Scientist: The target is a Rieske domain-containing protein from Bacillaceae: MSEMKKLGNIKDLIEGELFTYFVDNSSIAVTKIGESVFAIENLCSHAKCNLDEGLIEEETVVCPCHGAVFDLHTGDPLNPPATKPIKIFQVSISGEELYIKL

The starting nanobody, numbered sequentially along the chain, is: DVQLVESGGGLVQPGGSLRLSCAASESISSSSLMAWYRQGPGEQRELVAVIFSDGDTQYADSVKGRFTISRDNAKNMVYLLMSNLRPEDTAVYYCNRGARGPWGQGTQVTVSS

Computed backbone of the complex, before any changes:
Amino acid sequence: MSEMKKLGNIKDLIEGELFTYFVDNSSIAVTKIGESVFAIENLCSHAKCNLDEGLIEEETVVCPCHGAVFDLHTGDPLNPPATKPIKIFQVSISGEELYIKL
Amino acid sequence: DVQLVESGGGLVQPGGSLRLSCAASESISSSSLMAWYRQGPGEQRELVAVIFSDGDTQYADSVKGRFTISRDNAKNMVYLLMSNLRPEDTAVYYCNRGARGPWGQGTQVTVSS
Repeated sequence: MSEMKKLGNIKDLIEGELFTYFVDNSSIAVTKIGESVFAIENLCSHAKCNLDEGLIEEETVVCPCHGAVFDLHTGDPLNPPATKPIKIFQVSISGEELYIKL
Repeated sequence: DVQLVESGGGLVQPGGSLRLSCAASESISSSSLMAWYRQGPGEQRELVAVIFSDGDTQYADSVKGRFTISRDNAKNMVYLLMSNLRPEDTAVYYCNRGARGPWGQGTQVTVSS
């Protein structure tokens, strides 16, 4: 089994808002949308901006610097200026506890 | 909607200590995470420390072992104890529940000989 790391408690998440976690030297932004929890690297692939300051629109994130949009399921860029995907991470929920696989 | 007021900053010499305070206007500190961020000259705001609703804490690598975040729910206060301060810790420090505003005025910490 790959290393599952404790991420936190789902009660700390606010619907449609990104919070940043430090996991093994990585800065990871996490949000809750309905029953789904999404985890992405906290760095826009285009402009080296922190994505946790961005806006959640449905199941996408809008980078605050130049408006690049990324799909939260795949990490794929949905519009210019970004052309490279961002990394996404699997999150498991056990009761109220969140776990992440890097 | 929650107002946060940072205080406790100042000028210290390398190796010194400061305790920053964050006063929350309401019960924000009783059931949600709280965090300290900092923004150095010409830099983006970065997450420094987090205290979660269950009391667990996380720290940026650059401050591990030197900074301690804590909270006092009875007083609606969050603290950042900074020890062994370095010039690289010079920044305006902010507390917040996340990386999106609103942001308070912050409190300036300057580490200089």

All structures and binding effects here come from computation rather than measurement.

How is the favourability of binding affected by S32L+Q58N?

Colleague: It is predicted to go down. Binder S32 in CDR1 only grazes target D12, while Q58 in CDR2 rests against target F22 and hydrogen bonds to its backbone. The variant has no reliable pose, and the two changes can't be judged separately, so the starting design remains the parent sequence.

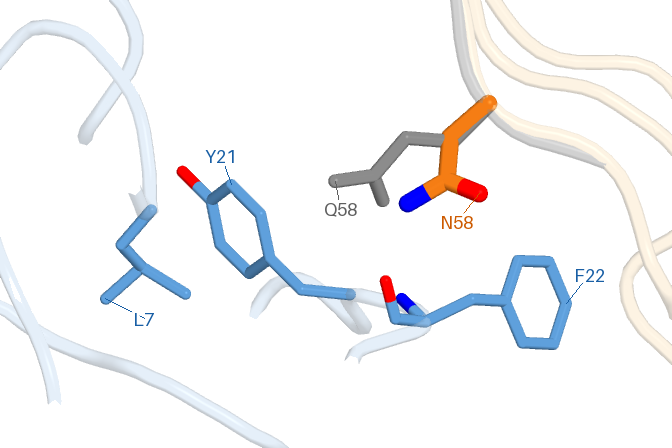
Q58N overlaid on the earlier pose near target L7, Y21 and F22, with the old side chain gray, the new one orange and target residues blue. In every panel, a dashed line is a polar contact in that particular model; a bond that most other predictions lack is treated as absent in the text.

Scientist: Judge the F52G variant: does binding drop?

Colleague: No, predicted binding climbs. Binder F52 in CDR2 lies against target D12 and Y21, whereas glycine hardly reaches D12. Binder L33 trades target F19 for Y21, and binder Q58 gains contact with Y21 and a hydrogen bond to the target's L7 backbone. Removing the ring probably lets its neighbours settle closer. F52G is carried forward.

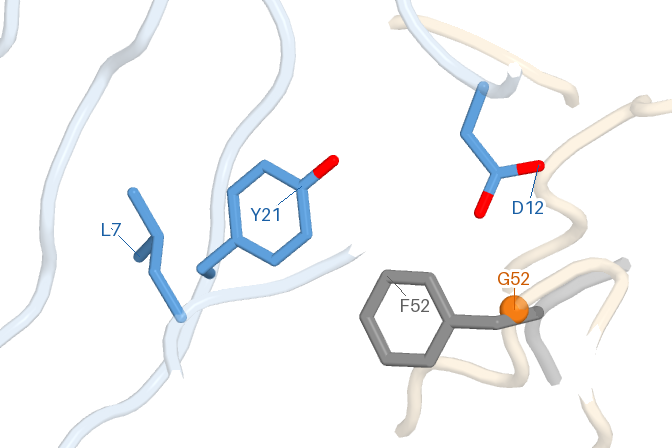
F52G with target L7, D12 and Y21.

Scientist: Would G52Y disrupt binding?

Colleague: Yes, severely, according to the prediction. Glycine only skims target D12, and with tyrosine no dependable pose emerges. Restoring an aromatic ring may crowd the area around target D12 and Y21. We keep G52.

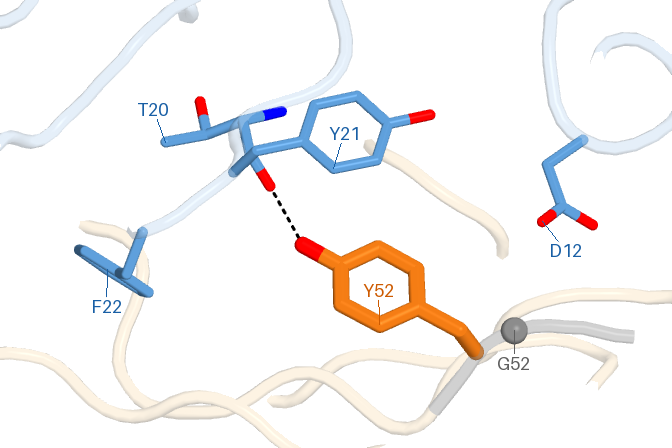
G52Y with target D12, T20, Y21 and F22.

Scientist: What does S31G do to the favourability of binding?

Colleague: It is essentially unaffected in the model. Serine and glycine at this CDR1 position both just brush target K11 and D12, so the hydroxyl seems dispensable. A hydrogen bond appears between binder K64 and target N25 without a clear benefit, and S31 stays.

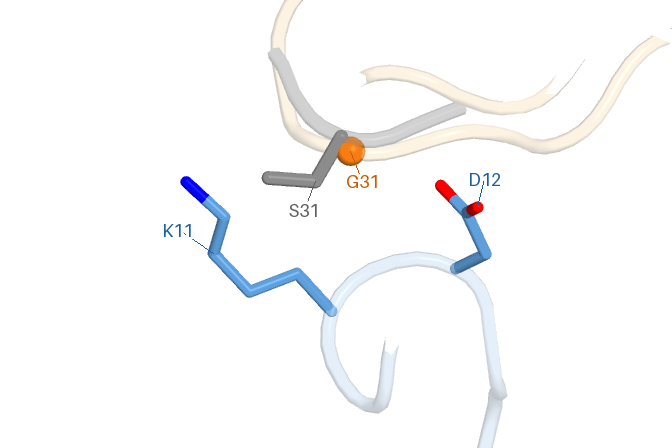
S31G with target K11 and D12.

Scientist: Does binding drop with Q58N+G101T?

Colleague: Yes, the predicted drop is steep. Binder Q58 hydrogen bonds to the backbone of target L7 and F22 and lies against Y21 and F22, while G101 in CDR3 has no lasting contact. The variant can't be placed with confidence. Asparagine has less reach and threonine restricts a flexible backbone, but which matters is unclear. Neither is kept.

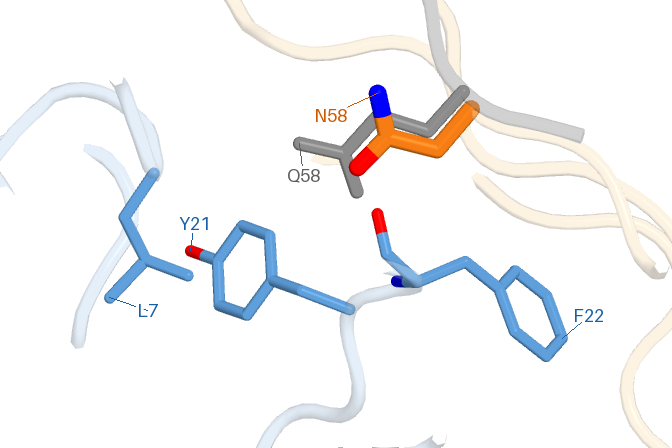
Q58N with target L7, Y21 and F22.

Scientist: Would D56W interfere with binding?

Colleague: Yes, binding is predicted to suffer badly. Binder D56 in CDR2 forms a salt bridge with K6, on a target strand. Tryptophan removes the negative charge and adds a large ring, and either could explain why no convincing pose remains. D56 stays.

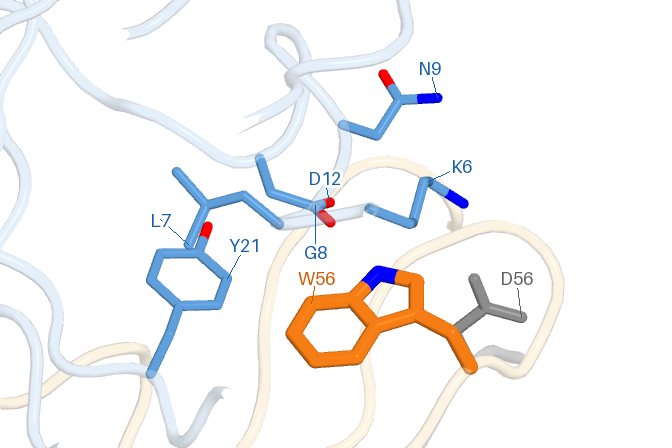
D56W overlaid on the earlier pose near target K6, N9, D12 and Y21.

Scientist: How does D54V affect the favourability of binding?

Colleague: It falls in the prediction. Binder D54, also in CDR2, pairs with target K6, although it sits near the like charge of target D12. Valine merely grazes target N9. Binder D56 also loses its bridge to K6 and ends up near D12, so the damage appears to spread along the loop. We keep D54.

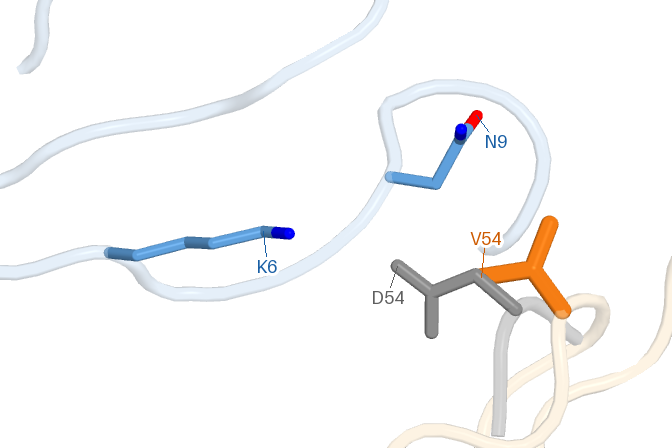
D54V with target K6 and N9.

Scientist: Judge S31R+D54T: does binding decline?

Colleague: Yes, it is expected to decline. Arginine at binder position 31 only skims target K11, where serine skims both K11 and D12. Threonine at 54 gives up the salt bridge to target K6 for faint contact with N9 and K11. That lost bridge is a plausible cause, though arginine may contribute. The parent sequence is unchanged.

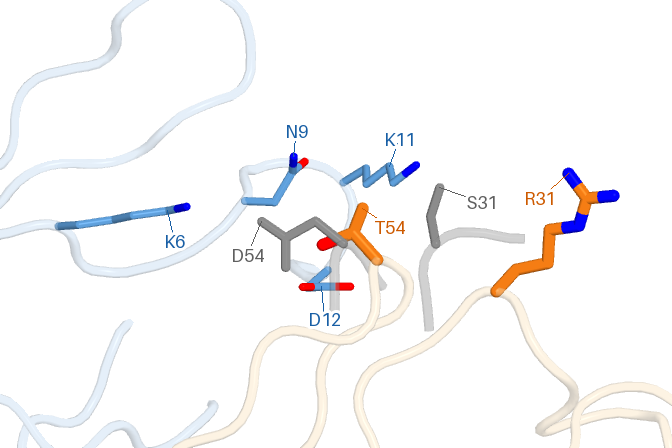
D54T and S31R with target K6, N9, K11 and D12.

Scientist: Would R100V disrupt binding?

Colleague: Yes, the model shows a large loss. Binder R100 in CDR3 lies against E53 on a target helix, and the valine variant has no trustworthy pose. A long, positive side chain probably suits this acidic patch better than a short, branched hydrophobic one. R100 stays.

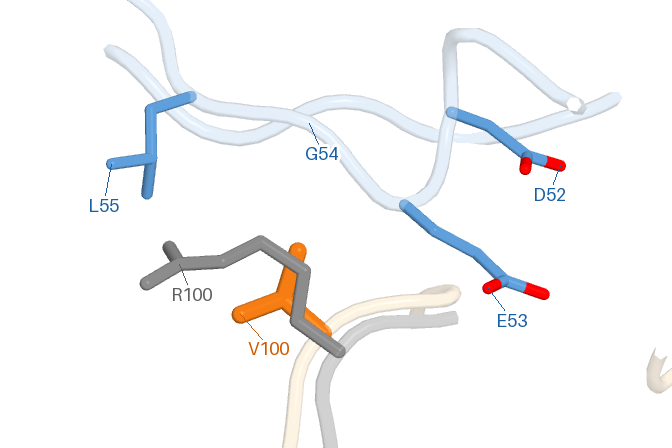
R100V with target D52, E53, G54 and L55.

Scientist: How does the favourability of binding respond to S31W+Q58F?

Colleague: It is predicted to fall sharply. Binder S31 has only marginal contacts, but Q58 hydrogen bonds to the backbone of target L7 and F22, which a phenylalanine side chain cannot do. Both changes also add bulk. With no reliable pose, I can't apportion the loss, and neither is adopted.

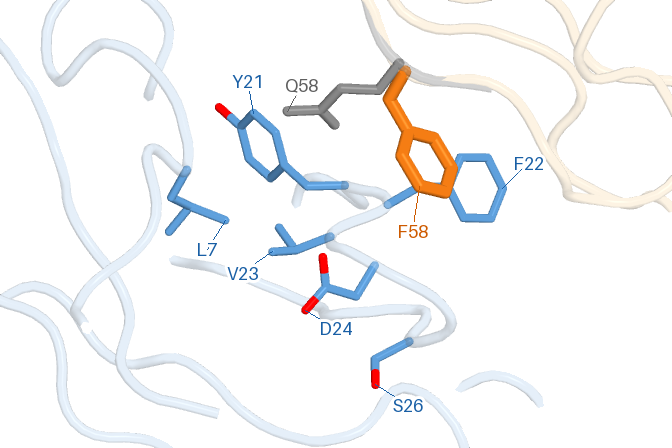
Q58F overlaid on the earlier pose near target L7, Y21 and F22.

Scientist: Does binding drop in the D54G variant?

Colleague: Yes, predicted binding drops. Glycine loses the salt bridge to target K6 and makes no steady contact in its place. Valine, threonine and glycine all lack the charge, which suggests that attraction to K6 outweighs any repulsion from target D12. D54 remains.

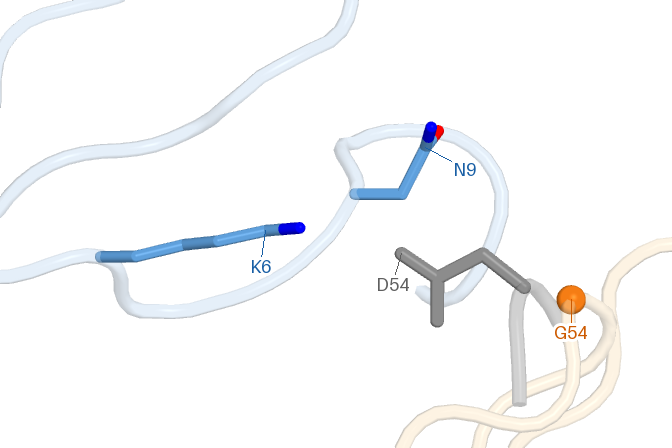
D54G with target K6 and N9.

Scientist: Would G52H+Q58N disturb binding?

Colleague: Yes, heavily, in the prediction. The parent sequence has a tiny binder G52 beside target D12, with Q58 bonded to the target backbone, and the variant has no credible pose. Histidine may crowd position 52, as tyrosine seems to, but this pair doesn't isolate it. Both changes are set aside.

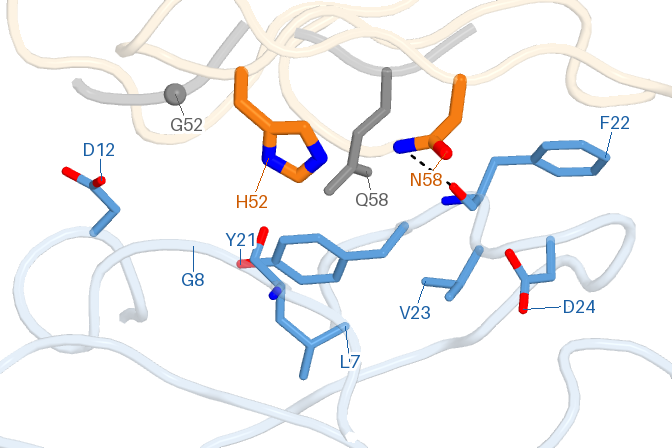
Q58N and G52H with target L7, G8, D12, Y21 and F22.

Scientist: How is the favourability of binding affected by S31T?

Colleague: The computed value stays about the same. Threonine loses serine's faint contacts with target K11 and D12 at no evident cost. Together with the glycine result, that suggests binder position 31 contributes little. We keep serine.

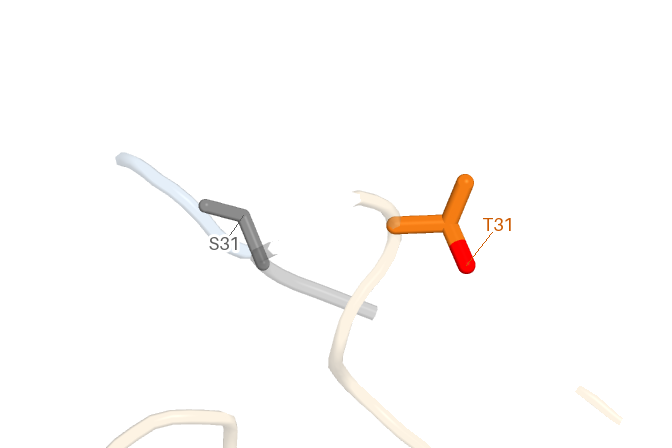
S31T, with the old binder overlaid on the new pose and no target residue near enough to draw.

Scientist: Judge S32H+Y59V: does binding weaken?

Colleague: No, it holds steady in the model. Binder position 32 grazes target D12 with either side chain, and position 59 in CDR2 likewise grazes target F22. Both appear peripheral, and neither change is carried forward.

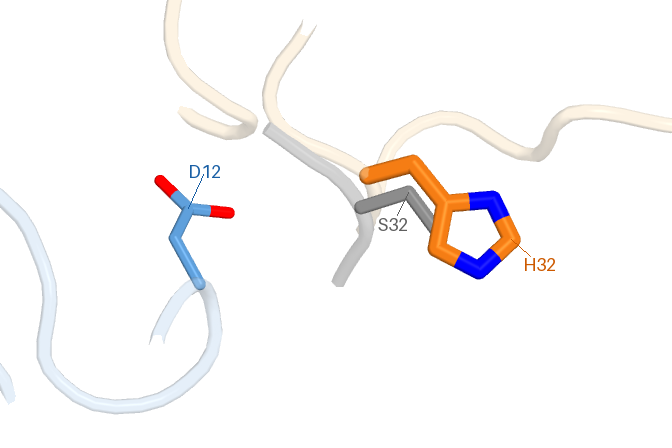
S32H with target D12.

Scientist: Would L33H disrupt binding?

Colleague: No, it enhances predicted binding. Binder L33 in CDR1 rests against target D12 and Y21. Histidine keeps both contacts, adds target F19 and hydrogen bonds to the backbone of target T20. Its flat, polar ring seems well suited to a strand offering both aromatic side chains and an accessible backbone. L33H joins the parent sequence.

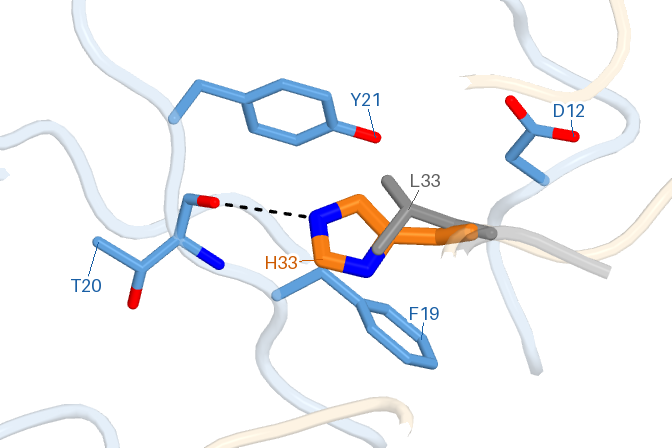
L33H with target D12, F19, T20 and Y21.

Scientist: What happens to the favourability of binding with S32L alone?

Colleague: It is predicted to go down. Leucine, like serine, hardly touches target D12, but neighbouring binder H33 loses its hydrogen bond to the target's T20 backbone. Leucine may shift the loop, though size alone is a poor explanation, since histidine is tolerated here alongside Y59V. S32 stays.

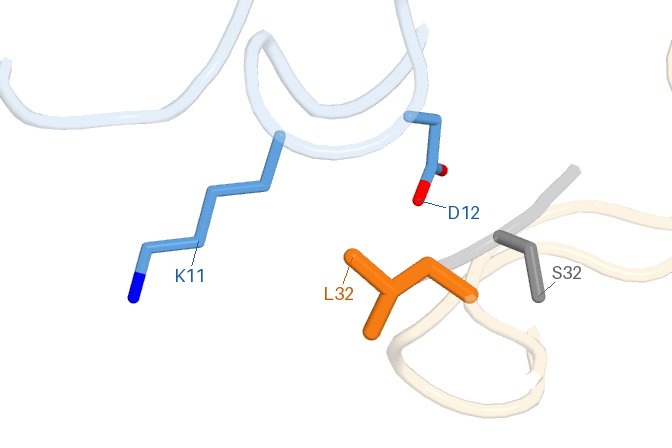
S32L with target K11 and D12.

Scientist: Does binding drop with A99Y?

Colleague: Yes, the modelled drop is large. Alanine and tyrosine at this CDR3 position both lie against target D52 and E53, so the contacts don't explain it. The ring may simply be too bulky for that acidic helix surface. We keep A99.

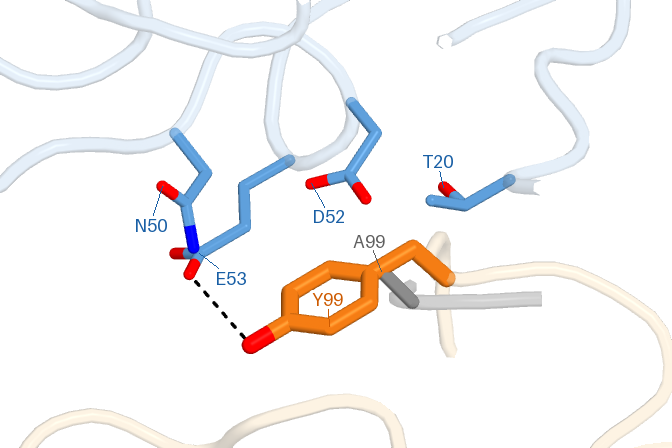
A99Y with target T20, N50, D52 and E53.

Scientist: Would G52T+Q58N disrupt binding?

Colleague: No, binding is predicted to improve. Where glycine only skims target D12, binder T52 nestles against target G8 and Y21. Binder N58 keeps the contact and backbone hydrogen bond with target F22, while giving up L7 and Y21. Binder D54 gains contact and a hydrogen bond with target N9, although it now lies near the like charge of target E97.

Threonine may fill the space without the crowding of a ring, but the credit belongs to the pair. The result also shows that Q58N, despite its earlier showings, can work in a suitable setting. Both changes enter the parent sequence.

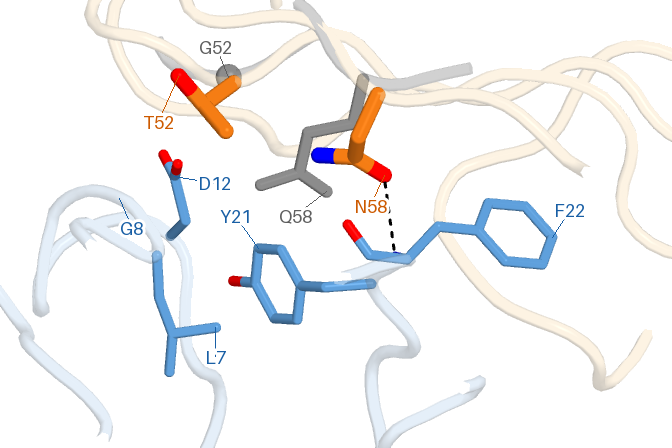
Q58N and G52T with target L7, G8, D12, Y21 and F22.

Scientist: How is the favourability of binding affected by the reversion H33L?

Colleague: It goes down in the prediction. Leucine still lies against target D12 and Y21, and its backbone hydrogen bonds to D12, but the F19 contact and the bond to the T20 backbone disappear. Histidine's advantage therefore persists alongside binder T52 and N58, and H33 stays.

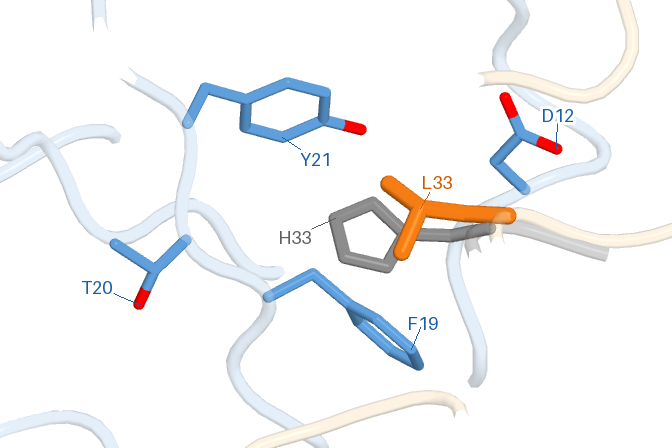
H33L with target D12, F19, T20 and Y21.

Scientist: Which design is best overall?

Colleague: The one carrying L33H+F52T+Q58N relative to the start. It is predicted to bind far better than the starting design, and its modelled interface is confident.

Its sequence is: DVQLVESGGGLVQPGGSLRLSCAASESISSSSHMAWYRQGPGEQRELVAVITSDGDTNYADSVKGRFTISRDNAKNMVYLLMSNLRPEDTAVYYCNRGARGPWGQGTQVTVSS

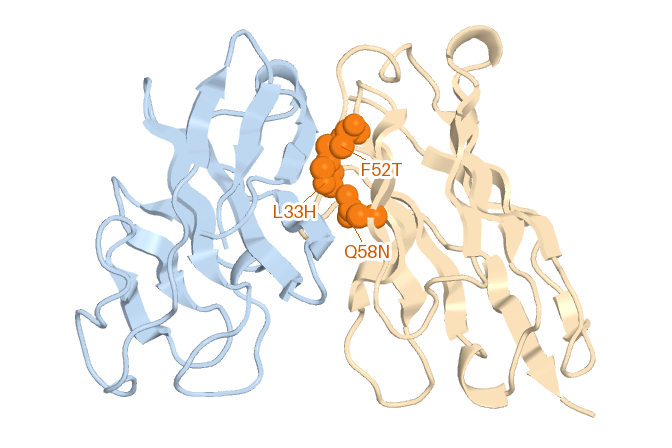
The whole final complex, with the target pale blue, the binder pale orange and side chains that differ from the start as orange spheres.

Scientist: So what does this target want from a binder?

Colleague: The predictions favour close packing and backbone hydrogen bonds along the target strand from F19 to F22. Binder position 33 does best with histidine, which can supply both. Position 52 prefers something small, either glycine or threonine paired with N58, and position 58 suits an amide that bonds to the target's F22 backbone. Binder framework residues L47 and A60 also rest against F22, though their alternatives are untested.

Around that centre, the predictions favour aspartates at binder positions 54 and 56, facing target K6, with binder S53 hydrogen bonding to target D12. At the target's acidic D52 and E53, they favour a small binder A99 beside the long, positive R100.

Binder positions 31 and 59 appear to offer little. The changes to avoid are aromatic rings at 52, 56 or 99, leucine at 32, and loss of the charged side chains at 54, 56 or 100.